# The interface between a minibinder and an 8-oxo-dGTP diphosphatase

The starting design is a 74-residue minibinder that lays a three-stranded sheet and part of a helix against its target, an 8-oxo-dGTP diphosphatase from Oscillospiraceae. All structures and binding effects described here are predicted by computation, and none has been measured in a laboratory.

Target sequence: MHRVFGTKENAEYYDREGVYLIPICGDKVGVVRTSRGYFLVGGGIESGESHTECIERECAEETGYKAYVKGRLCSAETYCLHDTIGYFHPIQTYYVGELLSKVSESAEKDHEFLWVTYDEIKGKMYFEMQDWALELVFEKICTK

Starting design: MKALADMTLEEVKEYALEVAREIYAEAYESGELESLEASVTELRRLADGSYFAWVRIKESPDESMIAPIRLRPN

Modelled complex:
């Protein structure tokens, strides 16, 4: 499953590939609250990393937990205009999984990891793409 | 429909597969998925009597997706 958001202009876009985890615990999902809004755990892929390695690194940095990646759920991309980057093309692959034991302290004092219900987070993700990924899990998959 | 509490583990797995196939039916019919081949990779019974299933869907010969499926008591 893959979805395109936004509209591609005739311009030179900055492409950014990132990978994100949707950690599930019962009826709750793990999210990161920042001054800019809510994000899934994850980020940009660094040179030589696999997707799983990137998710594990980002999860440890952002939450202090070890990630347990179960597998790929979906992907999305958008074409947008970023206030400092300009023409911006984030490409995001979403994985589902769980968090295991805490392996360190979170390094990011301005970021807060939270377990929330879908009703608490619906429509509040910074990226529309991430709202769509959560909708897939909690409105389409978990409706039984 | 049979209540979840009355199902065997094999019946619960088959129910999870039916749910997964229903969710992805439109994507298969449109050609986005080449297959609805699915299997339960993990099944966990929760304290409230619900089940949590990780279902693998074979998207193409070389690609798979994972659906986290929650089945709630009736």
């Amino acid at each position: 499953m893959h979805r395109v958001f936004g509209t591609k202009e005739n311009a030179e876009y900055y492409d950014r590939e990132g990978v994100y985890l949707i950690p599930i615990c019962g009826d709750k999902v793990g999210v990161v609250r920042t001054s800019r809004g809510y994000f899934l755990v994850g980020g940009g892929i660094e040179s030589g990393e696999s997707h799983t390695e990137c998710i594990e690194r980002e999860c440890a940095e952002e939450t202090g937990y070890k990630a347990y990646v179960k597998g790929r759920l979906c992907s999305a991309e958008t074409y947008c205009l970023h206030d400092t980057i300009g023409y911006f093309h984030p490409i995001q692959t979403y994985y589902v999984g769980e968090l295991l034991s805490k392996v360190s302290e979170s390094a990011e004092k301005d970021h807060e990891f939270l377990w929330v219900t879908y009703d608490e987070i619906k429509g509040k993700m910074y990226f529309e793409m991430q709202d769509w990924a959560l909708e897939l899990v909690f409105e389409k998959i978990c409706t039984k | 429909m049979k209540a979840l509490a009355d199902m065997t583990l094999e019946e619960v797995k088959e129910y999870a597969l039916e749910v997964a196939r229903e969710i992805y039916a439109e994507a298969y019919e449109s050609g986005e998925l080449e297959s609805l081949e699915a299997s339960v990779t993990e099944l966990r019974r929760l304290a409230d009597g619900s089940y949590f299933a990780w279902v693998r869907i074979k998207e193409s010969p070389d690609e798979s997706m994972i659906a986290p499926i929650r089945l709630r008591p009736n």

The binder's third strand runs along a strand of the target, where binder Ser64 and Ile66 hydrogen-bond to target Arg72 through their backbones. Binder Phe52, Trp54, Ile66 and Pro68 cover a patch that includes target Ile24, Gly71, Val96 and Ile141. Salt bridges surround it: binder Glu42 pairs with target Lys70, binder Arg44 with target Glu98, binder Glu59 and Glu63 with target Arg72, and binder Arg70 and Arg72 with target Asp27. Every mutation is made in the binder, and each design is compared with the template, the best design up to that point.

## The face and charged rim of the sheet

Incorporating Arg70Met is predicted to leave affinity about the same. On the third strand, the arginine forms a salt bridge with target Asp27 and a hydrogen bond to the backbone of target Gly26. Methionine instead packs against Gly26 and makes a backbone hydrogen bond to target Thr143. The new contacts may offset the old, and the starting design remains the template.

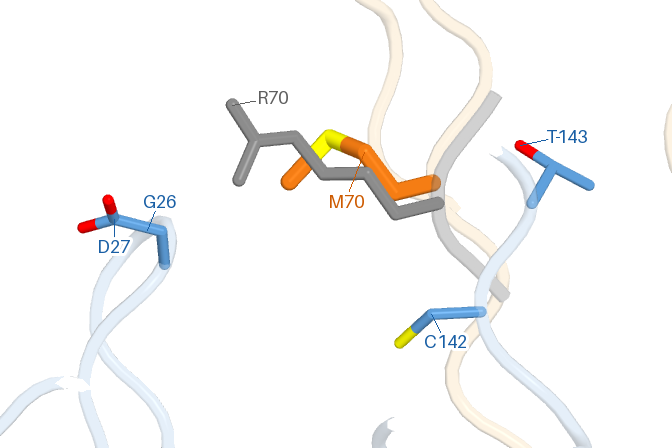
Arg70Met beside target Gly26, Asp27, Cys142 and Thr143, with the old side chain in gray, the new one in orange and target residues in blue. Each close-up shows one of several predicted models, with close polar atoms joined by dashes; the text follows the consensus of the predictions, so the two can differ.

For the variant carrying Trp54Thr and Ser64Tyr, the interface is predicted to bind worse. Tryptophan on the second strand covers target Lys70, Val96, Gly97 and Glu98, whereas the small threonine only grazes Lys70. Tyr64 loses the serine's backbone hydrogen bond to target Arg72. Either loss could be responsible, and neither mutation is kept.

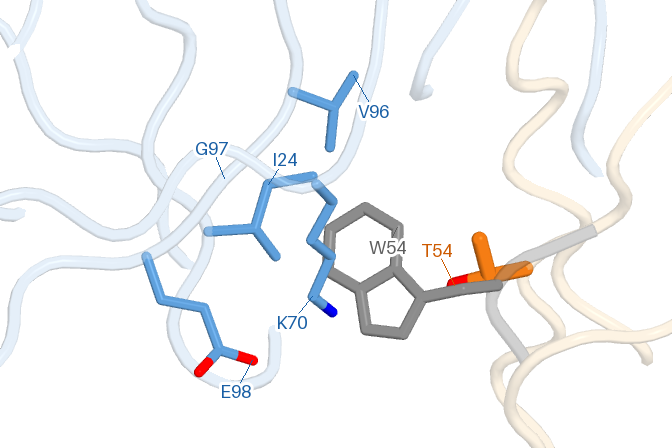
Trp54Thr with target Ile24, Lys70, Val96, Gly97 and Glu98.

With Arg70Tyr, predicted affinity is maintained. The tyrosine gives up the bonds to target Gly26 and Asp27 and merely brushes target Ile141 and Cys142. Since both uncharged replacements are tolerated, this salt bridge probably contributes little. The template is unchanged.

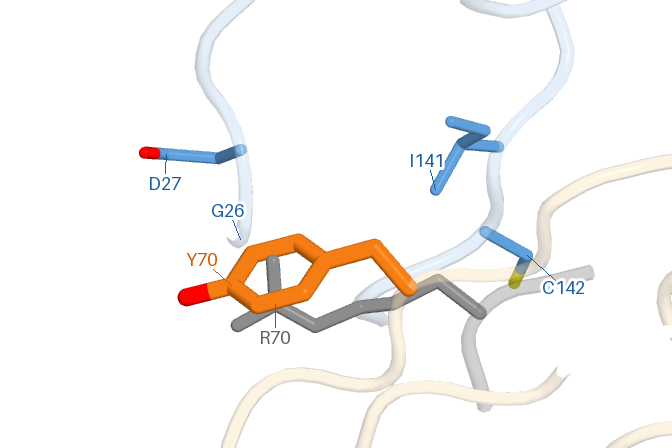
Arg70Tyr with target Gly26, Asp27, Ile141 and Cys142.

Introducing Glu59Asp together with Met65Gln is expected to reduce affinity. In the template, Glu59 reaches from the second strand to both target Arg72 and the backbone of target Met1, while Met65 packs on Met1. The variant has no reliably modelled binding position. A shorter acid may fail to reach both partners, and glutamine is less suited to hydrophobic packing, but these effects cannot be separated. Both mutations are dropped.

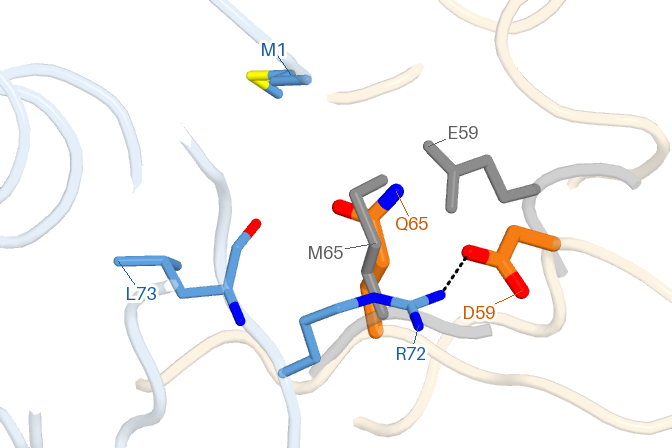
Glu59Asp and Met65Gln near target Met1, Arg72 and Leu73.

The Arg72Lys variant is predicted to bind no differently. Binder Arg72 lies in the loop after the third strand and pairs with target Asp27. Lysine keeps the charge but not the bridge, making only glancing contact with target Thr143 and Lys144. The template retains arginine.

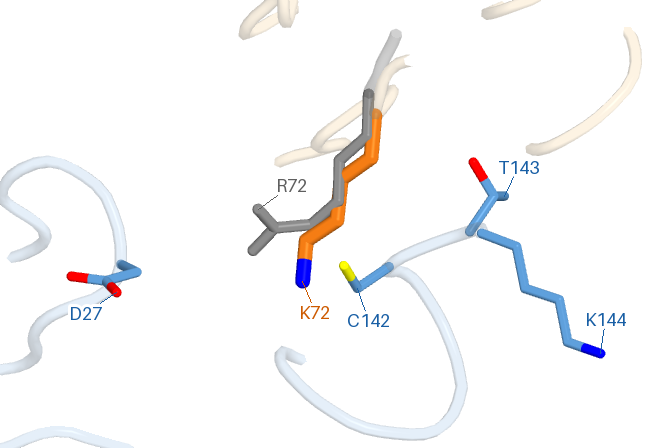
Arg72Lys with target Asp27, Cys142, Thr143 and Lys144.

With Glu42Leu, predicted affinity worsens sharply. The glutamate on the first strand forms a salt bridge with target Lys70, and with leucine in its place the binder cannot be positioned with confidence. A plausible reason is that leucine crowds the lysine's charged tip while offering it no polar partner. The mutation is discarded.

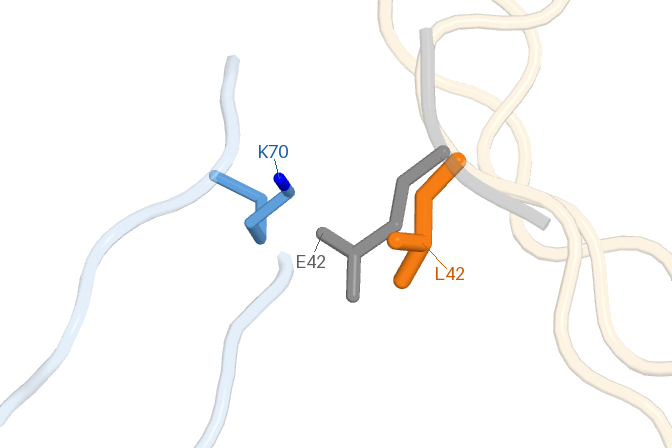
Glu42Leu opposite target Lys70.

Incorporating Arg72Tyr is not expected to alter affinity appreciably. The salt bridge to target Asp27 disappears, and the backbone of the new residue hydrogen-bonds to that of target Lys144. Such a bond makes no direct use of the aromatic ring, and the template stays as it is.

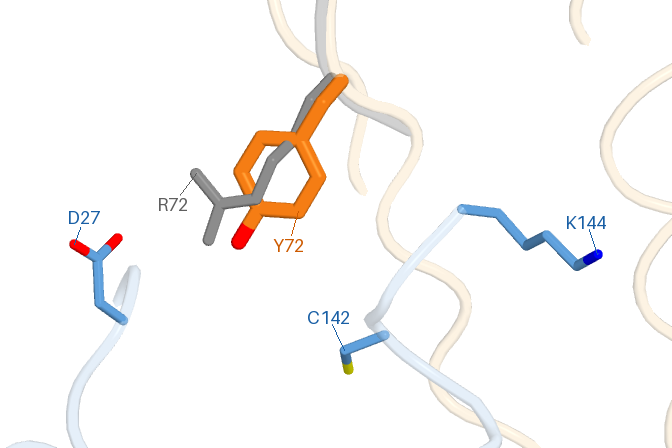
Arg72Tyr with target Asp27, Cys142 and Lys144.

For the Glu59Gln variant, the interface is predicted to bind worse. Glutamine has nearly the same shape as glutamate and still hydrogen-bonds to target Arg72, but both the salt bridge and the bond to the backbone of target Met1 are lost. This single mutation suggests that the negative charge itself matters, and Glu59 stays.

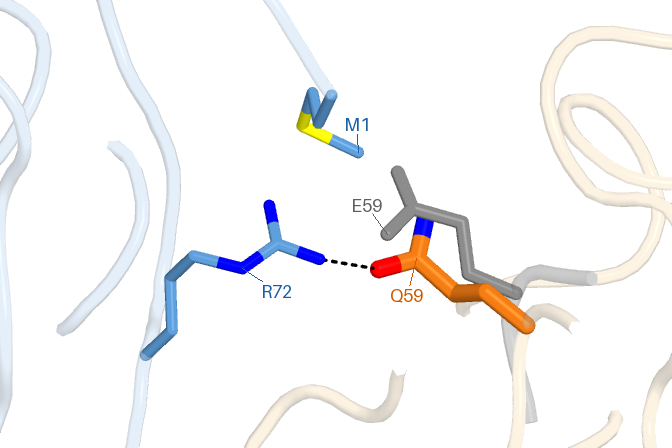
Glu59Gln with target Met1 and Arg72.

Arg72Val leaves predicted affinity about level. Valine cannot bridge to target Asp27 and hardly meets target Lys144, while binder Met65 gains contact with target Leu73. Basic, aromatic and small aliphatic residues all fare alike at binder position 72, which implies that it bears little of the load. The starting design is still the template.

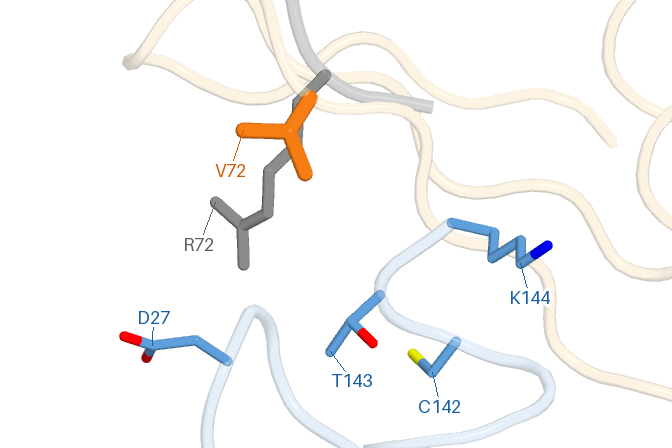
Arg72Val with target Asp27, Cys142, Thr143 and Lys144.

## The paired strand and its neighbours

Incorporating Ile66Val is predicted to boost affinity. Like isoleucine, valine packs on target Lys70, Gly71 and Val96 and keeps the backbone pairing with target Arg72. The contacts do not explain the gain, and binder Pro68 even loses its packing on target Ile141. Perhaps removing one methyl group lets the strands sit together more easily while preserving the β-branched shape that suits a sheet. This design becomes the template.

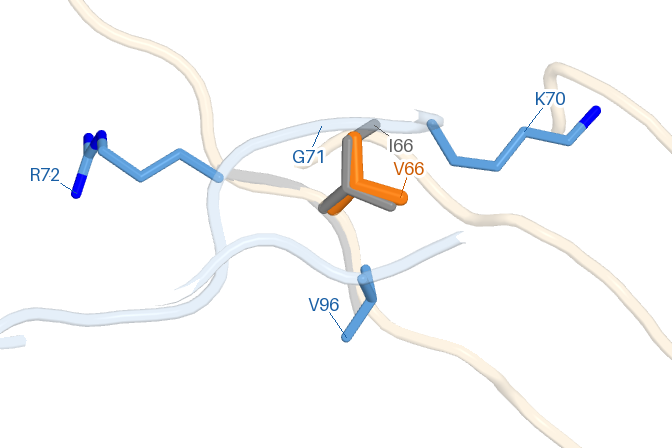
Ile66Val against target Lys70, Gly71, Arg72 and Val96.

For the variant combining Glu42Trp, Glu59Tyr, Val66Trp and Ile69Met, predicted binding is far worse. No dependable model of the complex emerges. The mutations remove the acids that pair with target Lys70 and Arg72, put a bulky ring where valine meets target Gly71, and replace the isoleucine that packs on target Ile141. Losing the acids is a likely contributor, given the single mutations at those positions, but no one change can be blamed. None is kept.

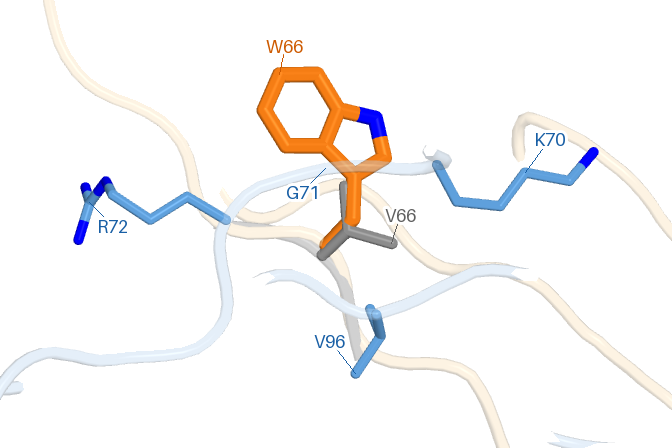
Val66Trp, with the variant laid onto the earlier design's pose, beside target Lys70, Gly71, Arg72 and Val96.

With Ala25Glu, Trp54Phe, Val66Thr and Arg70Leu together, predicted affinity worsens. Binder position 25, on the helix, has no lasting contact with the target before or after. Phe54 still packs on target Lys70 and Val96 but loses the tryptophan's contacts with Gly97 and Glu98, and Leu70 packs on target Cys142. Thr66 keeps the backbone pairing, loses target Lys70 and brings a hydroxyl into a largely nonpolar site, which may be costly. The cause is unresolved, and the template stands.

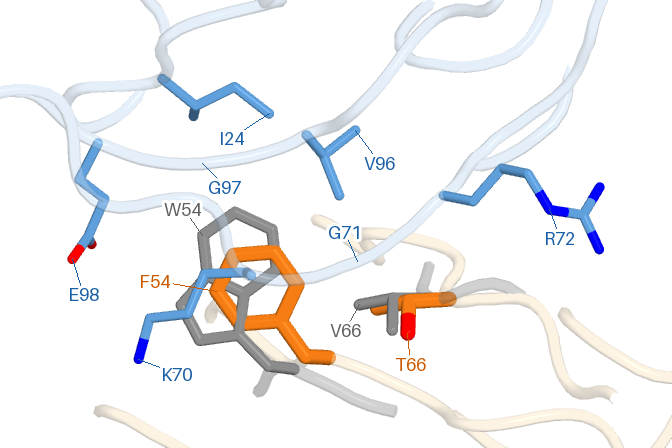
Val66Thr and Trp54Phe with target Ile24, Lys70, Gly71, Arg72, Val96, Gly97 and Glu98.

Introducing Glu63Ser is expected to have little effect on affinity. On the third strand, a salt bridge to target Arg72 gives way to a hydrogen bond with the same residue. Of the two binder acids beside this arginine, Glu59 therefore appears to be the more important. The template keeps Glu63.

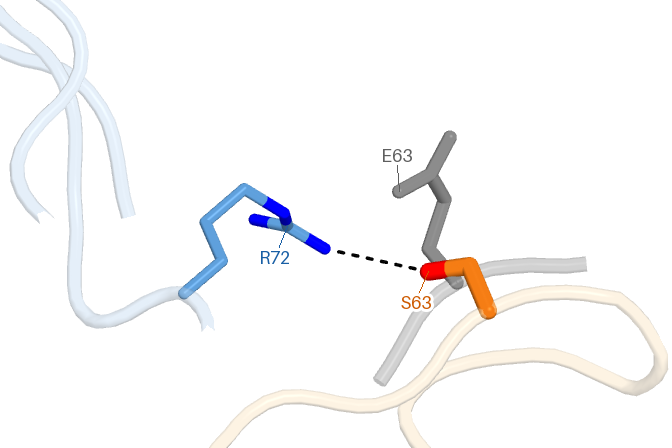
Glu63Ser beside target Arg72.

The variant with Arg44Ala, Glu63Asp, Val66Met and Leu71Lys is predicted to bind much worse. Its position on the target is uncertain, so its contacts cannot be read. Alanine cannot replace the salt bridge from Arg44 to target Glu98, aspartate shortens the reach toward target Arg72, and methionine may be too long for the valine's site. Binder Leu71 has no persistent target contact, so any effect there may act through the fold. The whole set is rejected.

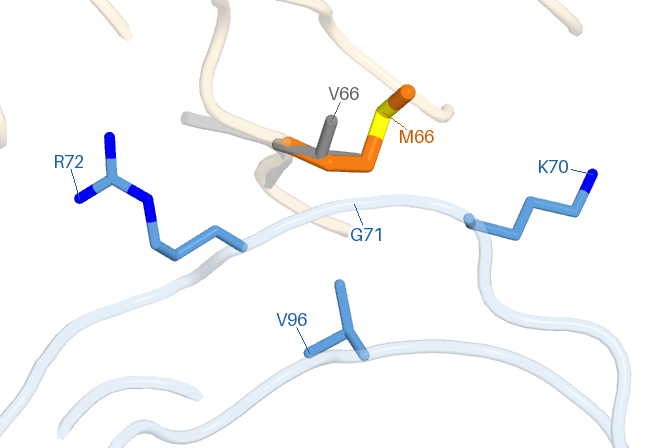
Val66Met with target Lys70, Gly71, Arg72 and Val96.

## The first and second strands

With Trp54Phe alone, predicted affinity improves. The smaller ring packs only on target Lys70 in this model, giving up the other packing and a hydrogen bond to target Glu98. Elsewhere, binder Tyr15, Leu46 and Phe52 gain contact with target Thr143, Gly26 and Phe138, respectively, while binder Ile69 loses target Ile141. The smaller aromatic may let the binder settle differently. The earlier loss in a design containing Phe54 thus probably arises from the accompanying mutations. This design, with Phe54 and Val66, becomes the template.

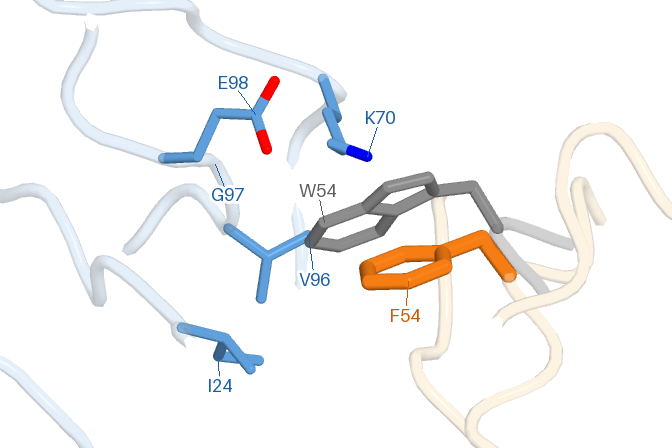
Trp54Phe with target Ile24, Lys70, Val96, Gly97 and Glu98.

Incorporating Arg44Lys and Phe52Ile is predicted to raise affinity. Lysine preserves the salt bridge to target Glu98 and, like arginine, lies near the positive charge of target Lys70. Isoleucine packs on target Gly26, whereas phenylalanine rests on target Ile24 and Phe138. Binder Arg70 also regains a hydrogen bond to the Gly26 backbone. A closer fit there is possible, but neither mutation can be credited alone. Both enter the template.

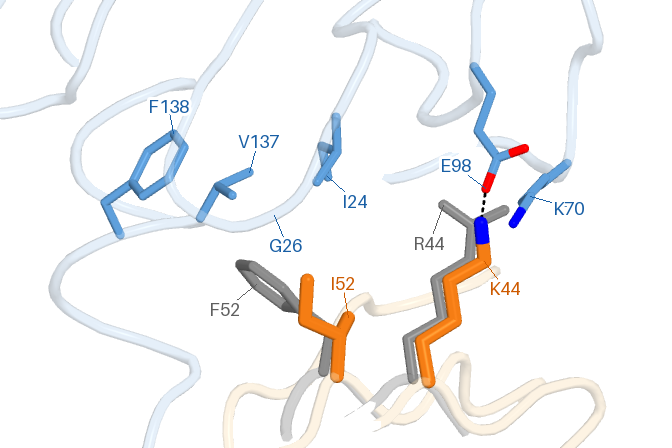
Arg44Lys and Phe52Ile with target Ile24, Gly26, Lys70, Glu98, Val137 and Phe138.

## The helix, its loop and the adjacent sheet

For the variant combining Ile23Asn, Glu42Ser, Leu46Tyr and Arg70Leu, the interface is predicted to bind better. On the helix, Asn23 exchanges packing on target Ile141 for hydrogen bonds to the backbone of target Lys140 and Cys142, near the end of a target helix, where backbone groups often lack partners. Ser42 replaces the salt bridge to target Lys70 with a hydrogen bond and removes an acid from the vicinity of target Glu98. A polar partner may therefore be enough at this position.

Tyr46 adds a backbone hydrogen bond to target Gly26, on which leucine only packs. Leu70 loses the arginine's hydrogen bonds to target Gly26 and Thr143, but keeps the backbone pairing with Ile141 and packs on Gly26, Asp27, Ile141 and Cys142. The gain belongs to the group as a whole, and all four mutations are carried forward.

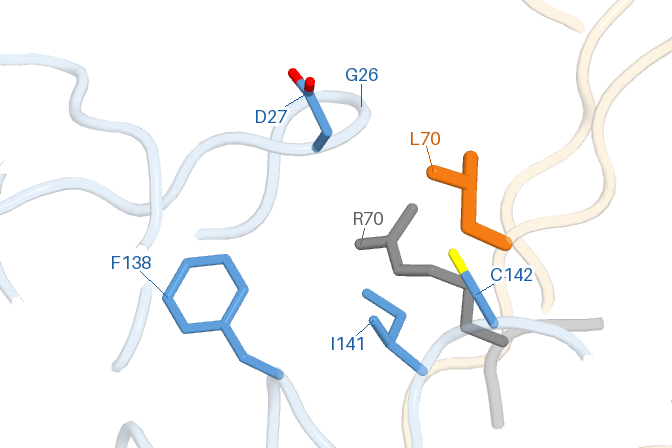
Arg70Leu with target Gly26, Asp27, Phe138, Ile141 and Cys142.

With Glu32Pro, predicted affinity falls steeply. The glutamate, in the loop after the helix, packs on target Met1, whereas proline makes no stable contact. Binder Tyr28 now meets Met1, and binder Asn23 trades its hydrogen bonds to target Lys140 and Cys142 for one to Ile141. These distant changes suggest that the rigid proline reshapes the loop and shifts the helix. Glu32 is retained.

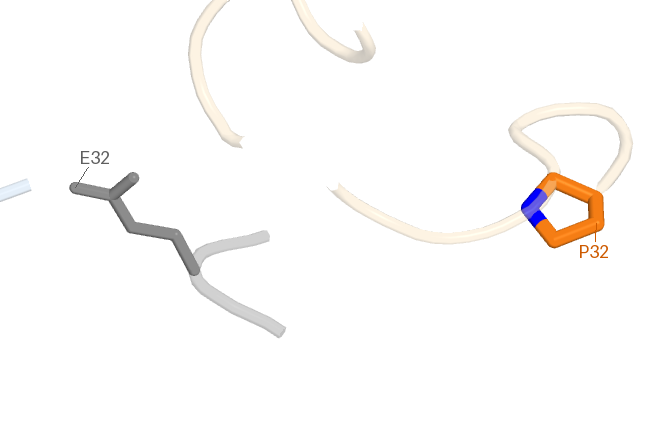
Glu32Pro, with the old binder laid onto the new pose and no target residue close enough to be drawn.

Introducing Val19Glu and Val66Ile is expected to reduce affinity greatly. On the helix, Glu19 replaces packing on target Thr143 with a salt bridge to target Lys144, while Ile66 makes the same contacts as valine. Binder Asn23 loses its bond to target Cys142, and binder Tyr24 and Glu32 lose their packing on target Lys140 and Met1. Isoleucine is already the less favored residue at position 66, and the new charge may also disturb the helix, but their shares are unknown. Neither is kept.

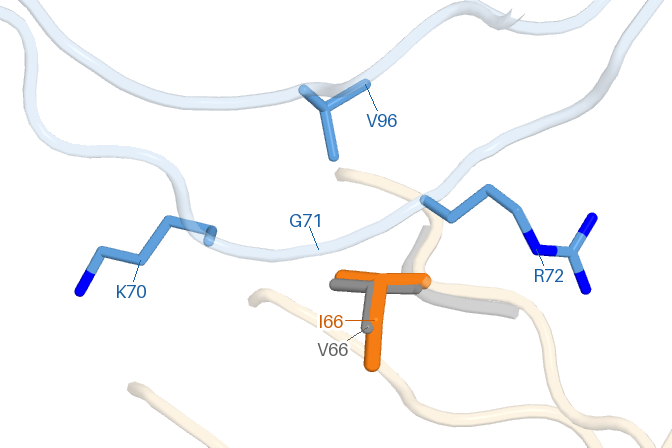
Val66Ile against target Lys70, Gly71, Arg72 and Val96.

## What the target asks of a binder

The best design carries Ile23Asn, Glu42Ser, Arg44Lys, Leu46Tyr, Phe52Ile, Trp54Phe, Ile66Val and Arg70Leu. It is predicted to bind far better than the starting design, and its interface is modelled with confidence.

Final design: MKALADMTLEEVKEYALEVARENYAEAYESGELESLEASVTSLKRYADGSYIAFVRIKESPDESMVAPILLRPN

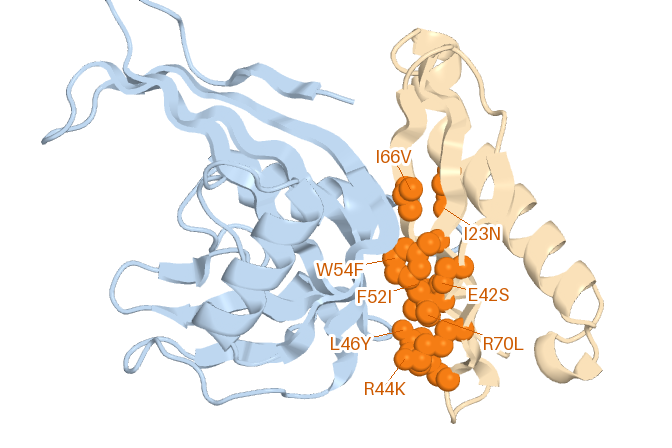
The final complex, with the target in pale blue, the binder in pale orange and the side chains that differ from the start as orange spheres.

The predictions favor a binder strand that pairs with the backbone of target Arg72, with compact hydrophobic side chains on the adjoining patch. Valine at binder position 66 and phenylalanine at 54 are each supported by a single mutation, and in the final model both cover target Lys70 and Val96. Binder Ile52 and Pro68 extend this surface to target Ile24.

Around that patch, the predictions favor glutamate at binder position 59 for target Arg72, a polar residue at 42 for target Lys70, and a basic residue at 44 for target Glu98. Asn23 and Tyr46, which bond to the target's backbone, and the hydrophobic Leu70 are also favored, although the evidence for them, as for Ser42, Lys44 and Ile52, comes from combined mutations. Binder positions 63 and 72 tolerate the loss of their salt bridges, as does 70.

The clearest changes to avoid are leucine at binder position 42, loss of the charge at 59, and proline at 32. Designs with a larger or polar residue at 66, threonine at 54 or glutamate at 19 also fare worse in the predictions, though mostly in the company of other mutations.